Q: The target is the uncharacterized protein YDL144C from Saccharomyces cerevisiae.

Target sequence: MSRILVIGAGGVGVITALSLWLKKESDVSLVVRSDYDRVLKHGYTIESCDYGRLEGWRPHHIYSSVEDAASAADNQGYNYIVVTTKNIIDGPVNSRVSNIIRPVLEKNKELHGPQLTTHILLVQNGIDIEKEIWAEFPREQYRYTVLSGIQLIGSTKIGSGHISQVGQDHLSCGAFDPQDAAAIQAANDFVRMYSNEGQNFVEFDPRVRYSRWKKLLYNAAINTSTALVGLDVPRCLEFGVNKKSTEIEVFHPAMREIIAIAASEGIIIEEEFITMFTEITRKKVFKPSMCVDCEKGQLMELEVILGNPIRIAKRNGVATPTLSILYNLLVLVQAKLKERKGLLKFDEKTATLVDE

Starting nanobody sequence: QLQLVESGGGLVQAGGSLRLSCTASGSTEAMGWFRQGPGKEREFVAVISGSGGKTYYVDSVKGRFTISRDNAKNTLYLQMNSLKSEDTAVYYCAARGYEAWSFDYWGKGTRVTVSS

Structure prediction before any mutation:
């Protein structure tokens, strides 16, 4: 029975833990931060279009921190670490994925040395998200694989201990290194452990980089634009000049730039996906995740969705006029959010940033 | 340890044509062409999939350049037609190995000069 630690108890993380728990093939642990006491005493209330209504639900174990999960007296080492947190690489250092998972990797190594391979599943948006893991954990010192989870799900924490899932759970799981046999096996095993016989849709992804670049068409063009203006997709499309300017002058050019950047990395994405991604939420009065994060006063996944592709474009000599405007305006929105959270301070007497 | 060797560069009049070749020492996934003009940064030009079934070109060369490959010979080609002075550059062959996340293998380049 695989031992699985799910890190992040937002809508995605709780449903991930629930799906694994329902399959009865895994020992499921969940890190629950602010809601820990509430969930410990009362469990979760979950209203799921896939799994039904549950009251008082908990996975097999809950912890208030990753450190506590790693230090638990009954911890026998985790086979999987599933990271569902937002990846805010321009945020606080302790929010970096490498720092979040380090206590578990160190404890697994202490308990088992080279005998346990730790499978790190990143269920996060963006591209180049695996590179921090490779950089911080040399393969000669750590035994691990890095897996990609692309999850298309409408699941939200709507209150303390309360999860609402209105969109069917669709997970694509694969290996970031397509030549790593252990990673490929671990991804296929996770697909099996996550699958709930038609209640969700789970598949192995043999082309992780292609899939992430393809999803980035939506994230880099639509998530970003809606976050910038605070509107759902239908409103962005209907409010445009002649009901056309948003898609013609913003969404499509941004998506074409992502396609060019992916091509400069050897990944060819079909132009028909520009239309597909423009249309899939045209009639859904629903705000994309970056817009929701911004409205909640939370930092955005700005660097992994826009910053990283733009840096690749600069390295490869690919022009990004649309993405660069979006990025630079959203950098200002991110700075405003950071200032509100006390992570950035502006000295109004000097009209300069305070270095802290 | 994949090696890439370009050939076919030279001096050509504006409006003329050149065909570049790149021979790889082994099998590759995607292959592509980059170029670096005088005093400029290296820029992406075109890419072809491992099977040869899909291509992509930057707008500045679309309709004028054709990328192709012969997998039996491990050779990549770039047919350059209707050449312009702004096409003057060192052209680099690039390849992605099956384990690579981006273009990890590069040739030394072949010089193309388009005289006006």
């Amino acid at each position: 029975m695989s031992r699985i630690l799910v890190i992040g108890a937002g809508g995605v993380g709780v449903i991930t833990a629930l799906s694994l728990w329902l399959k009865k093939e895994s020992d499921v642990s969940l890190v629950v931060r602010s809601d820990y006491d509430r969930v410990l005493k009362h469990g979760y209330t979950i209203e799921s279009c896939d799994y039904g209504r549950l009251e008082g639900w908990r996975p097999h174990h809950i912890y208030s921190s990753v450190e506590d999960a790693a230090s638990a007296a009954d911890n026998q080492g985790y086979n999987y670490i599933v990271v569902t947190t937002k990846n805010i690489i321009d945020g606080p250092v302790n929010s970096r994925v490498s720092n979040i998972i380090r206590p578990v990797l160190e404890k697994n190594k202490e308990l088992h040395g080279p005998q346990l391979t730790t499978h790190i599943l990143l269920v996060q948006n963006g591209i180049d998200i695996e590179k921090e893991i490779w950089a911080e954990f040399p393969r000669e010192q750590y035994r691990y694989t890095v897996l990609s989870g692309i999850q298309l799900i409408g699941s939200t924490k709507i209150g303390s201990g309360h999860i609402s899932q209105v969109g069917q759970d669709h997970l694509s799981c694969g290996a970031f290194d397509p030549q790593d046999a252990a990673a490929i096996q671990a991804a296929n095993d996770f697909v099996r452990m996550y699958s709930n016989e038609g209640q969700n849709f789970v598949e192995f992804d043999p082309r992780v980089r292609y899939s992430r670049w393809k999803k980035l068409l939506y994230n880099a063009a639509i998530n970003t634009s809606t976050a910038l203006v605070g509107l759902d997709v239908p409103r962005c499309l209907e409010f445009g000049v002649n009901k056309k300017s948003t898609e013609i002058e913003v969404f499509h050019p941004a998506m074409r730039e992502i396609i060019a950047i992916a091509a400069s990395e050897g990944i060819i994405i079909e132009e028909e996906f520009i239309t597909m991604f423009t249309e899939i939420t045209r009639k859904k009065v629903f705000k994309p995740s970056m817009c929701v994060d911004c409205e909640k006063g939370q930092l955005m996944e700005l660097e992994v969705i826009l910053g990283n592709p733009i840096r690749i474009a600069k390295r490869n000599g690919v022009a990004t006029p649309t993405l660069s405007i979006l990025y630079n305006l959203l950098v200002l929105v991110q700075a405003k959010l950071k200032e509100r959270k006390g992570l950035l301070k502006f000295d109004e007497k000097t009209a300069t940033l305070v270095d802290e | 340890q994949l090696q890439l060797v370009e050939s076919g560069g030279g001096l050509v009049q504006a409006g003329g044509s050149l065909r570049l070749s790149c021979t790889a020492s082994g099998s590759t996934e995607a292959m592509g062409w980059f170029r670096q003009g005088p005093g400029k940064e290296r820029e992406f030009v075109a890419v072809i999939s491992g099977s040869g079934g899909k291509t992509y070109y930057v707008d500045s060369v679309k309709g004028r350049f054709t990328i192709s490959r012969d997998n039996a010979k491990n050779t990549l080609y770039l047919q350059m037609n209707s050449l312009k002075s702004e096409d003057t550059a060192v052209y680099y062959c690039a390849a992605r190995g099956y384990e690579a996340w981006s273009f990890d293998y590069w040739g030394k380049g072949t010089r193309v000069t388009v005289s006006s």

A: All structures and outcomes here are computed predictions, and none has been tested by experiment.

Q: With residues numbered sequentially along each chain, round 1 makes the binder swaps A100G and S102N. What happens?

A: A100 has no stable contact with the target, and S102 only grazes the target's R209 and E265. Predicted binding is probably reduced, so the starting sequence remains the working design. N102 forms a hydrogen bond to R209, but the binder also shifts its position on the target. The new bond may come at the expense of the overall fit, though either swap could be responsible.

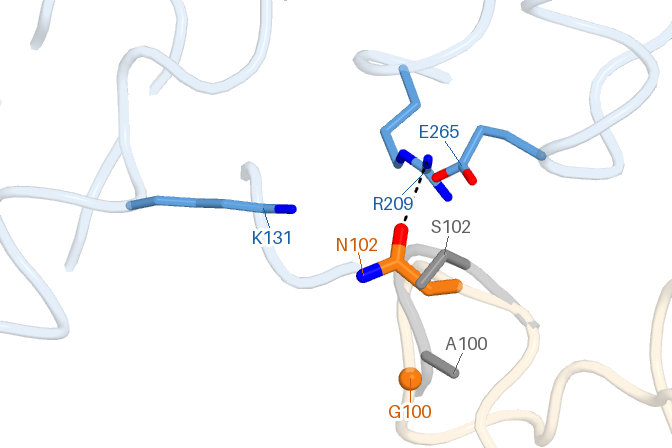
Binder swaps S102N and A100G, with old side chains in gray, new ones in orange, and target residues K131, R209 and E265 in blue. In every panel, a dashed line is a polar contact in that particular model; the text follows the consensus of the predictions, so the two can differ.

Q: What about A100G alone in round 2?

A: This removes a methyl group that has no lasting partner on the target. The swap is predicted to be beneficial and enters the working design. G100 brushes the target's R209, while the binder's W101 loses contact with target P178. These contacts hardly explain the gain, but glycine's flexible backbone may let the loop settle more comfortably. The comparison also points to S102N as the likely liability in round 1.

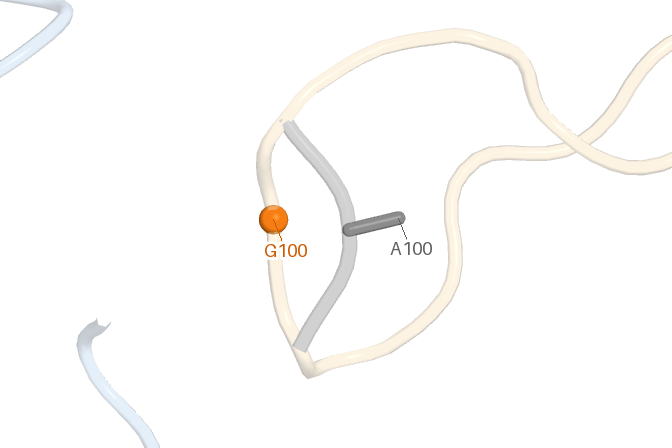
Binder swap A100G, with no target residue near enough to be drawn.

Q: Round 3 pairs S49L with K54E. How does that fare?

A: S49 lightly touches the target's I268, while K54 rests against I268 and forms a salt bridge with target E270. The variant is predicted to bind far worse and is dropped. Both new side chains contact I268, and a salt bridge appears between binder K62 and target E271, but binder A30 and F34 lose their contacts with target G266 and N316. Plausibly, a negative charge at position 54 repels E270 and disturbs the fit, although the bulkier leucine may contribute.

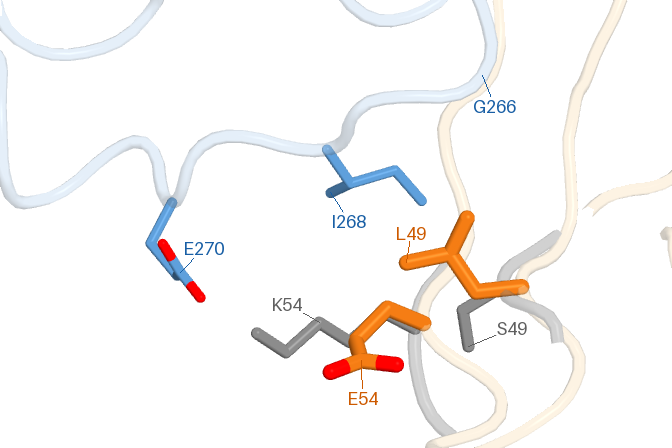
Binder swaps K54E and S49L beside target residues G266, I268 and E270.

Q: What do A30S and W101Y do in round 4?

A: In the working design, A30 lies against the target's G266. W101 leans on target W134, and its backbone hydrogen-bonds to target R209. Predicted binding is improved, and both swaps are kept.

S30 holds the G266 contact and adds a hydrogen bond to that residue's backbone. Y101 keeps the bond to R209, nestles among the target's E130, W134, F176 and R209, and hydrogen-bonds to E130 and the F176 backbone. Each swap supplies a hydroxyl where the target offers a polar partner, which likely helps, but their shares cannot be separated.

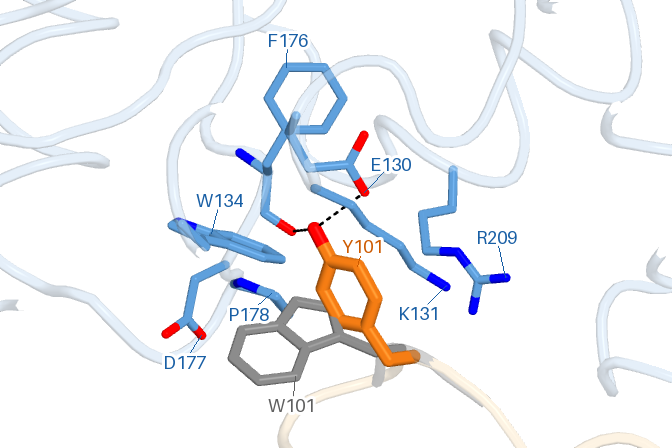
Binder swap W101Y among target residues E130, K131, W134, F176, D177, P178 and R209.

Q: Round 5 combines G50D, E99Y and Y101R. What is the result?

A: G50 has no regular target contact, E99 skims the target's D177 and Q179, and Y101 holds the network just described. Together the swaps are predicted to be neutral, so the working design stands. R101 trades the tyrosine's contacts for a salt bridge with D177, Y99 lies against target P178 and Q179, and D50 finds no partner. Binder F34 also reaches target S264. The gains may roughly offset the losses.

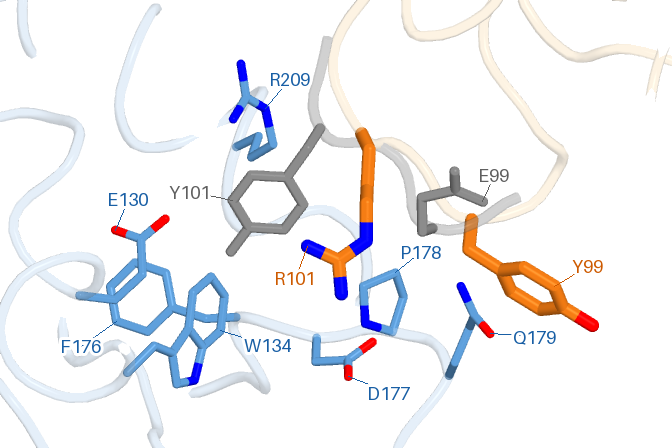
Binder swaps Y101R and E99Y with target residues E130, W134, F176, D177, P178, Q179 and R209.

Q: And S27F with Y101W in round 6?

A: S27 does not engage the target, whereas Y101 hydrogen-bonds to its E130, F176 and R209. This pair is predicted to be deleterious and is set aside. F27 makes no stable contact either, and W101 retains only the contact with target W134. The larger indole lacks tyrosine's hydroxyl, so the likely cost is losing those polar interactions with nothing in exchange.

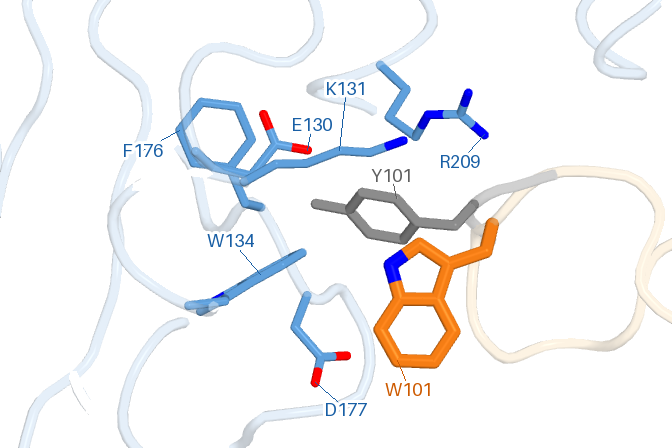
Binder swap Y101W with target residues E130, K131, W134, F176, D177 and R209.

Q: Round 7 tries G97D with Y101W. How does it compare?

A: G97 has no persistent target contact, and Y101 again starts among the target's E130, W134, F176 and R209. Predicted binding is reduced, and neither swap is kept. W101 touches target W134 and D177 and keeps its backbone bond to R209, but the bonds to E130 and F176 are gone. D97 gains nothing. Rounds 6 and 7 both suggest that tyrosine suits this site better than tryptophan, though neither isolates the swap.

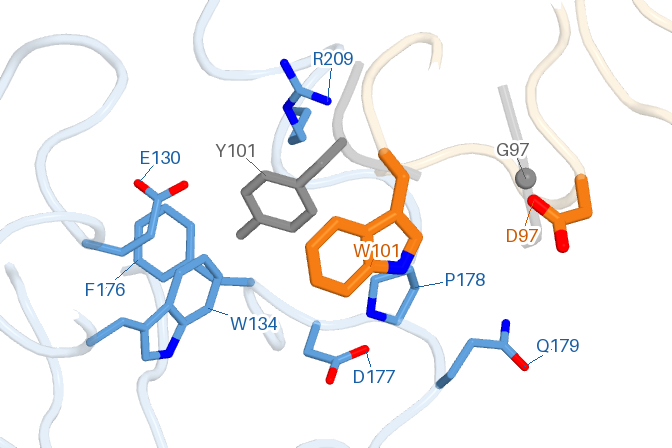
Binder swaps Y101W and G97D near target residues E130, W134, F176, D177, P178, Q179 and R209.

Q: What comes of E99S, G100D and Y101R in round 8?

A: E99 has glancing contact with the target's D177 and Q179, as G100 does with its R209, and Y101 has its full network. Predicted binding is slightly improved, and all three join the working design. D100 sits against target P178 and R209 and bonds to R209 through its backbone. S99 skims the target loop from F176 to Q179, and R101 keeps only the backbone bond to R209. An acidic residue beside the positive R209 may help compensate for the missing tyrosine, but no single swap can take the credit.

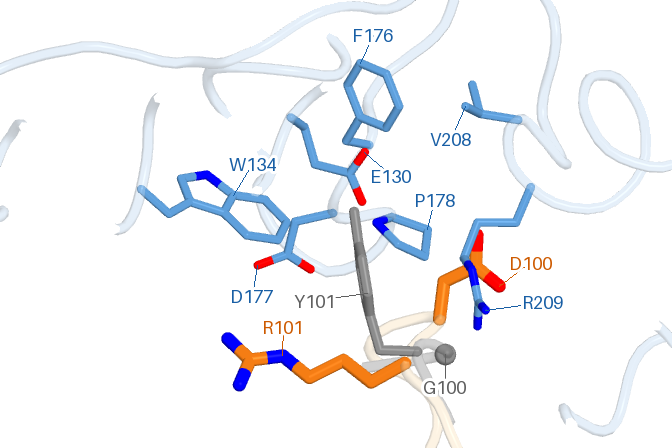
Binder swaps Y101R and G100D with target residues E130, W134, F176, D177, P178, V208 and R209.

Q: Round 9 brings V47L, G50D and D100G. What changes?

A: V47 rests on the target's A263 and I268, G50 has no partner, and D100 contacts target P178 and R209. The variant is predicted to bind worse and is discarded. L47 additionally reaches target G266, while binder S30 stops fitting closely against G266 and binder Y98 loosens from target Q179. G100 keeps just the backbone bond to R209, and D50 remains unengaged. The longer leucine may crowd a patch that valine already fills, though the other swaps could matter too.

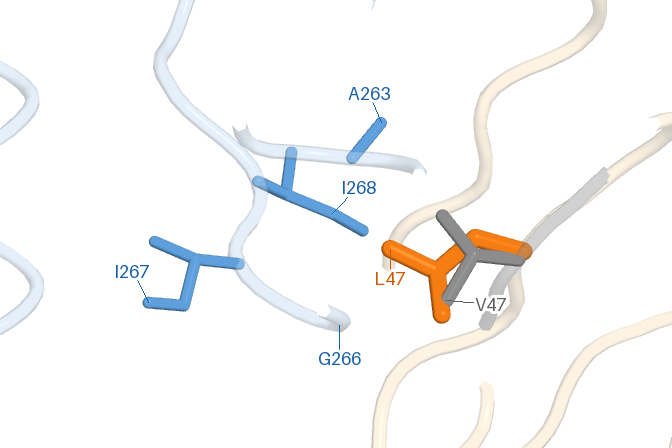
Binder swap V47L beside target residues A263, G266, I267 and I268.

Q: How about S49D, G50P, Y98W and D100G in round 10?

A: S49 grazes the target's I268, and G50 makes no stable contact. Y98 lies against target Q179 and bonds to it through the binder backbone, while D100 touches target P178 and R209. The combination is predicted to bind slightly better and becomes the working design.

W98 keeps the Q179 contact without the bond, D49 and G100 touch the target only faintly, and P50 has no partner. The gains appear at other binder residues: R96 hydrogen-bonds to the backbone of target E265, S99 bonds to target D177, and R101 settles against R209. The swaps may therefore act by reshaping the loops. Since D100G appears in round 9 too, neither round reveals its own effect.

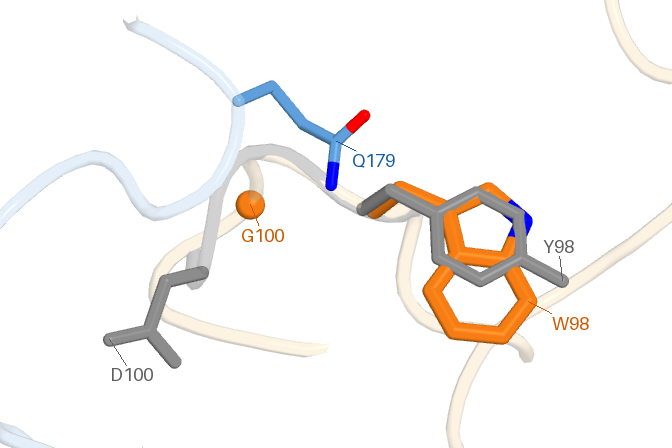
Binder swaps D100G and Y98W near target Q179, with the old binder overlaid on the new pose.

Q: Round 11 makes the single swap T55M. What does it do?

A: T55 only brushes the target's I268. Predicted binding is essentially unchanged, so threonine stays. M55 touches I268 just as lightly, suggesting that a longer hydrophobic side chain finds little to cover here. Elsewhere, binder R101 gains contact with target E130, and binder R96 loses its bond to target E265.

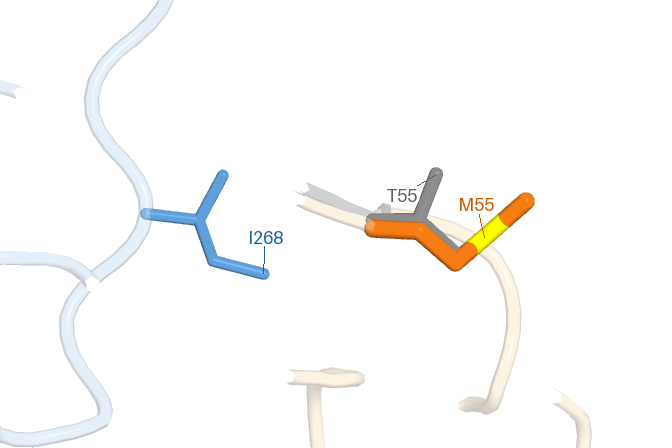
Binder swap T55M next to target residue I268.

Q: What is the effect of Y56L in round 12?

A: Y56 lies across I259, A260 and A263 on a target helix. The swap is predicted to be deleterious, and tyrosine is retained. Of those three, L56 reaches only A263. Binder F44 also loses target V318, and new contacts, including a salt bridge from binder R101 to target D128, do not make up the difference. A broad aromatic ring probably covers this alanine-rich surface better than a branched side chain can.

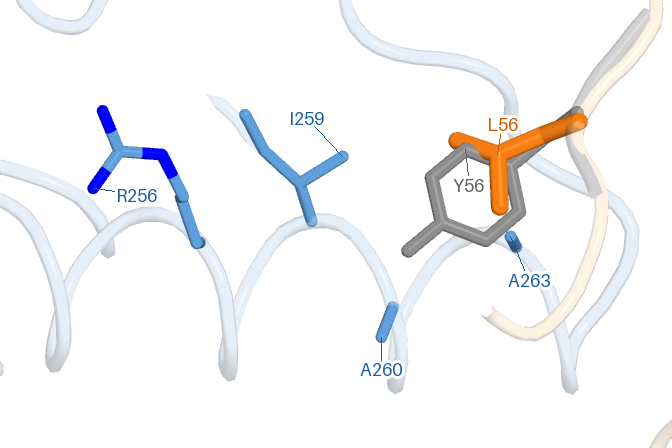
Binder swap Y56L with target residues R256, I259, A260 and A263.

Q: Round 13 pairs P50S with S99A. How does that turn out?

A: P50 has no consistent target contact, and S99 hydrogen-bonds to the target's D177. The pair is predicted to be neutral and is not adopted. S50 is likewise unengaged, while A99 gives up the bond and rests against target Q179. The backbone of binder W98 now bonds to Q179, and binder R96 moves its bond from target E265 to G266. This loop seems able to exchange one set of modest contacts for another.

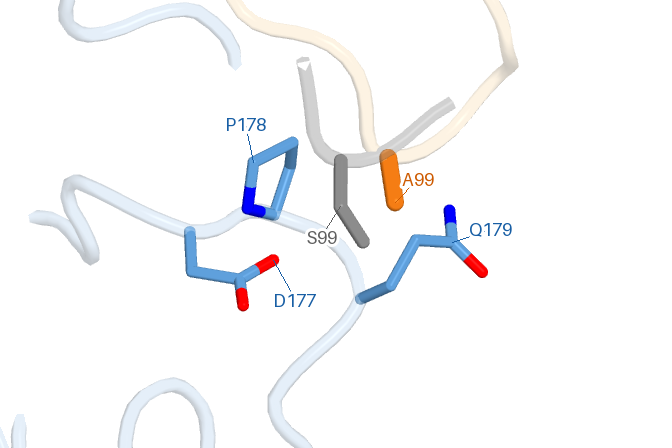
Binder swap S99A with target residues D177, P178 and Q179.

Q: What follows from T28L, P50S and K54R in round 14?

A: Neither T28 nor P50 engages the target, and K54 at this stage touches target I268 without its earlier salt bridge. Predicted binding is about unchanged, leaving the working design in place. L28 and S50 find no partners. R54 keeps the I268 contact, bonds to its backbone and forms a salt bridge with target E270, but it also approaches the positive target R207. That repulsion, along with binder R96 losing target E265 and G266, may cancel the gains.

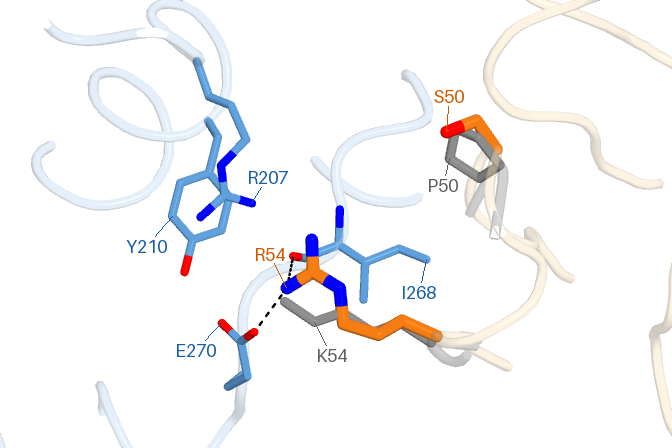
Binder swaps K54R and P50S with target residues R207, Y210, I268 and E270.

Q: Round 15 tries P50S and K54R on their own. What happens then?

A: Again P50 starts without a partner and K54 lies on the target's I268. These swaps are also predicted to be neutral and are not kept. R54 touches I268 and pairs with target E270, still close to target R207, while S50 stays unengaged and binder R96 loses its bond to target E265. T28L therefore appears to matter little, and a salt bridge gained beside a like charge may bring no net benefit.

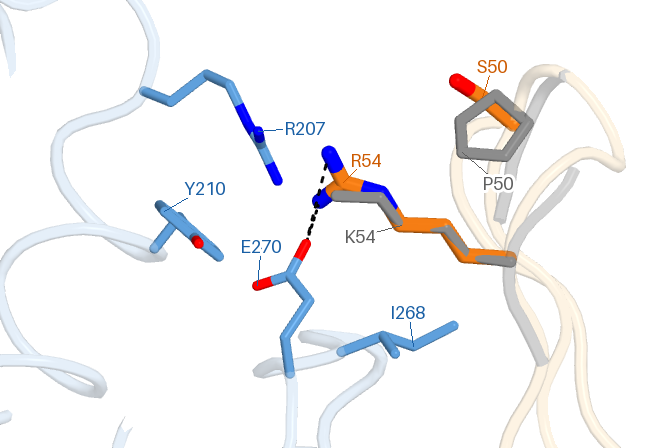
Binder swaps K54R and P50S beside target residues R207, Y210, I268 and E270.

Q: Which design is best overall?

A: It is the working design from round 10, which differs from the start by A30S, S49D, G50P, Y98W, E99S, A100G and W101R. It is predicted to bind far better than the starting nanobody, and its interface is modelled with confidence.

Final sequence: QLQLVESGGGLVQAGGSLRLSCTASGSTESMGWFRQGPGKEREFVAVIDPSGGKTYYVDSVKGRFTISRDNAKNTLYLQMNSLKSEDTAVYYCAARGWSGRSFDYWGKGTRVTVSS

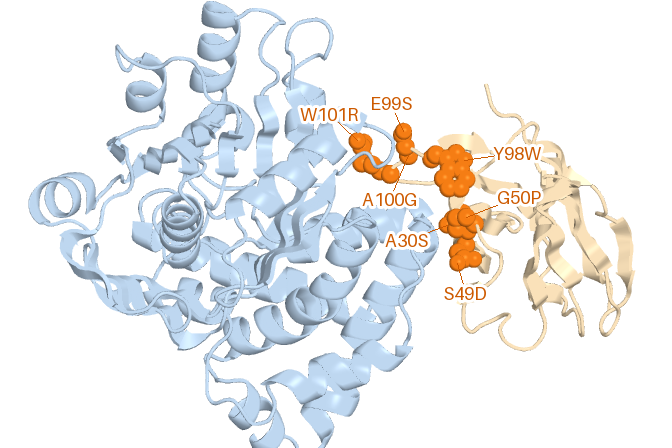
The whole final complex, with the target in pale blue, the binder in pale orange, and side chains that differ from the start as orange spheres.

Q: What does this target want from a binder?

A: The predictions favor an aromatic and hydrophobic face over the target's stretch from I259 to I268, supplied by binder F44, V47, Y56 and F103. Beside it, binder F34, E43 and F44 hold target N316 to V318. Hydrogen-bond donors at binder S30 and R96 meet the target backbone at G266 and E265.

The binder loop facing target D177 to Q179 and R209 allows more variety. It carries an aromatic residue at 98 and serine at 99, and glycine is favored over alanine at 100. Position 101 accepts tyrosine, or arginine alongside changes to its neighbors, while tryptophan looks less suitable. At binder position 54, either lysine or arginine serves near target I268 and E270.

The predictions argue against replacing the ring at binder position 56 with leucine. Less certainly, because these swaps come with others, they also disfavor an acid at 54, leucine at 47 or 49, and asparagine at 102.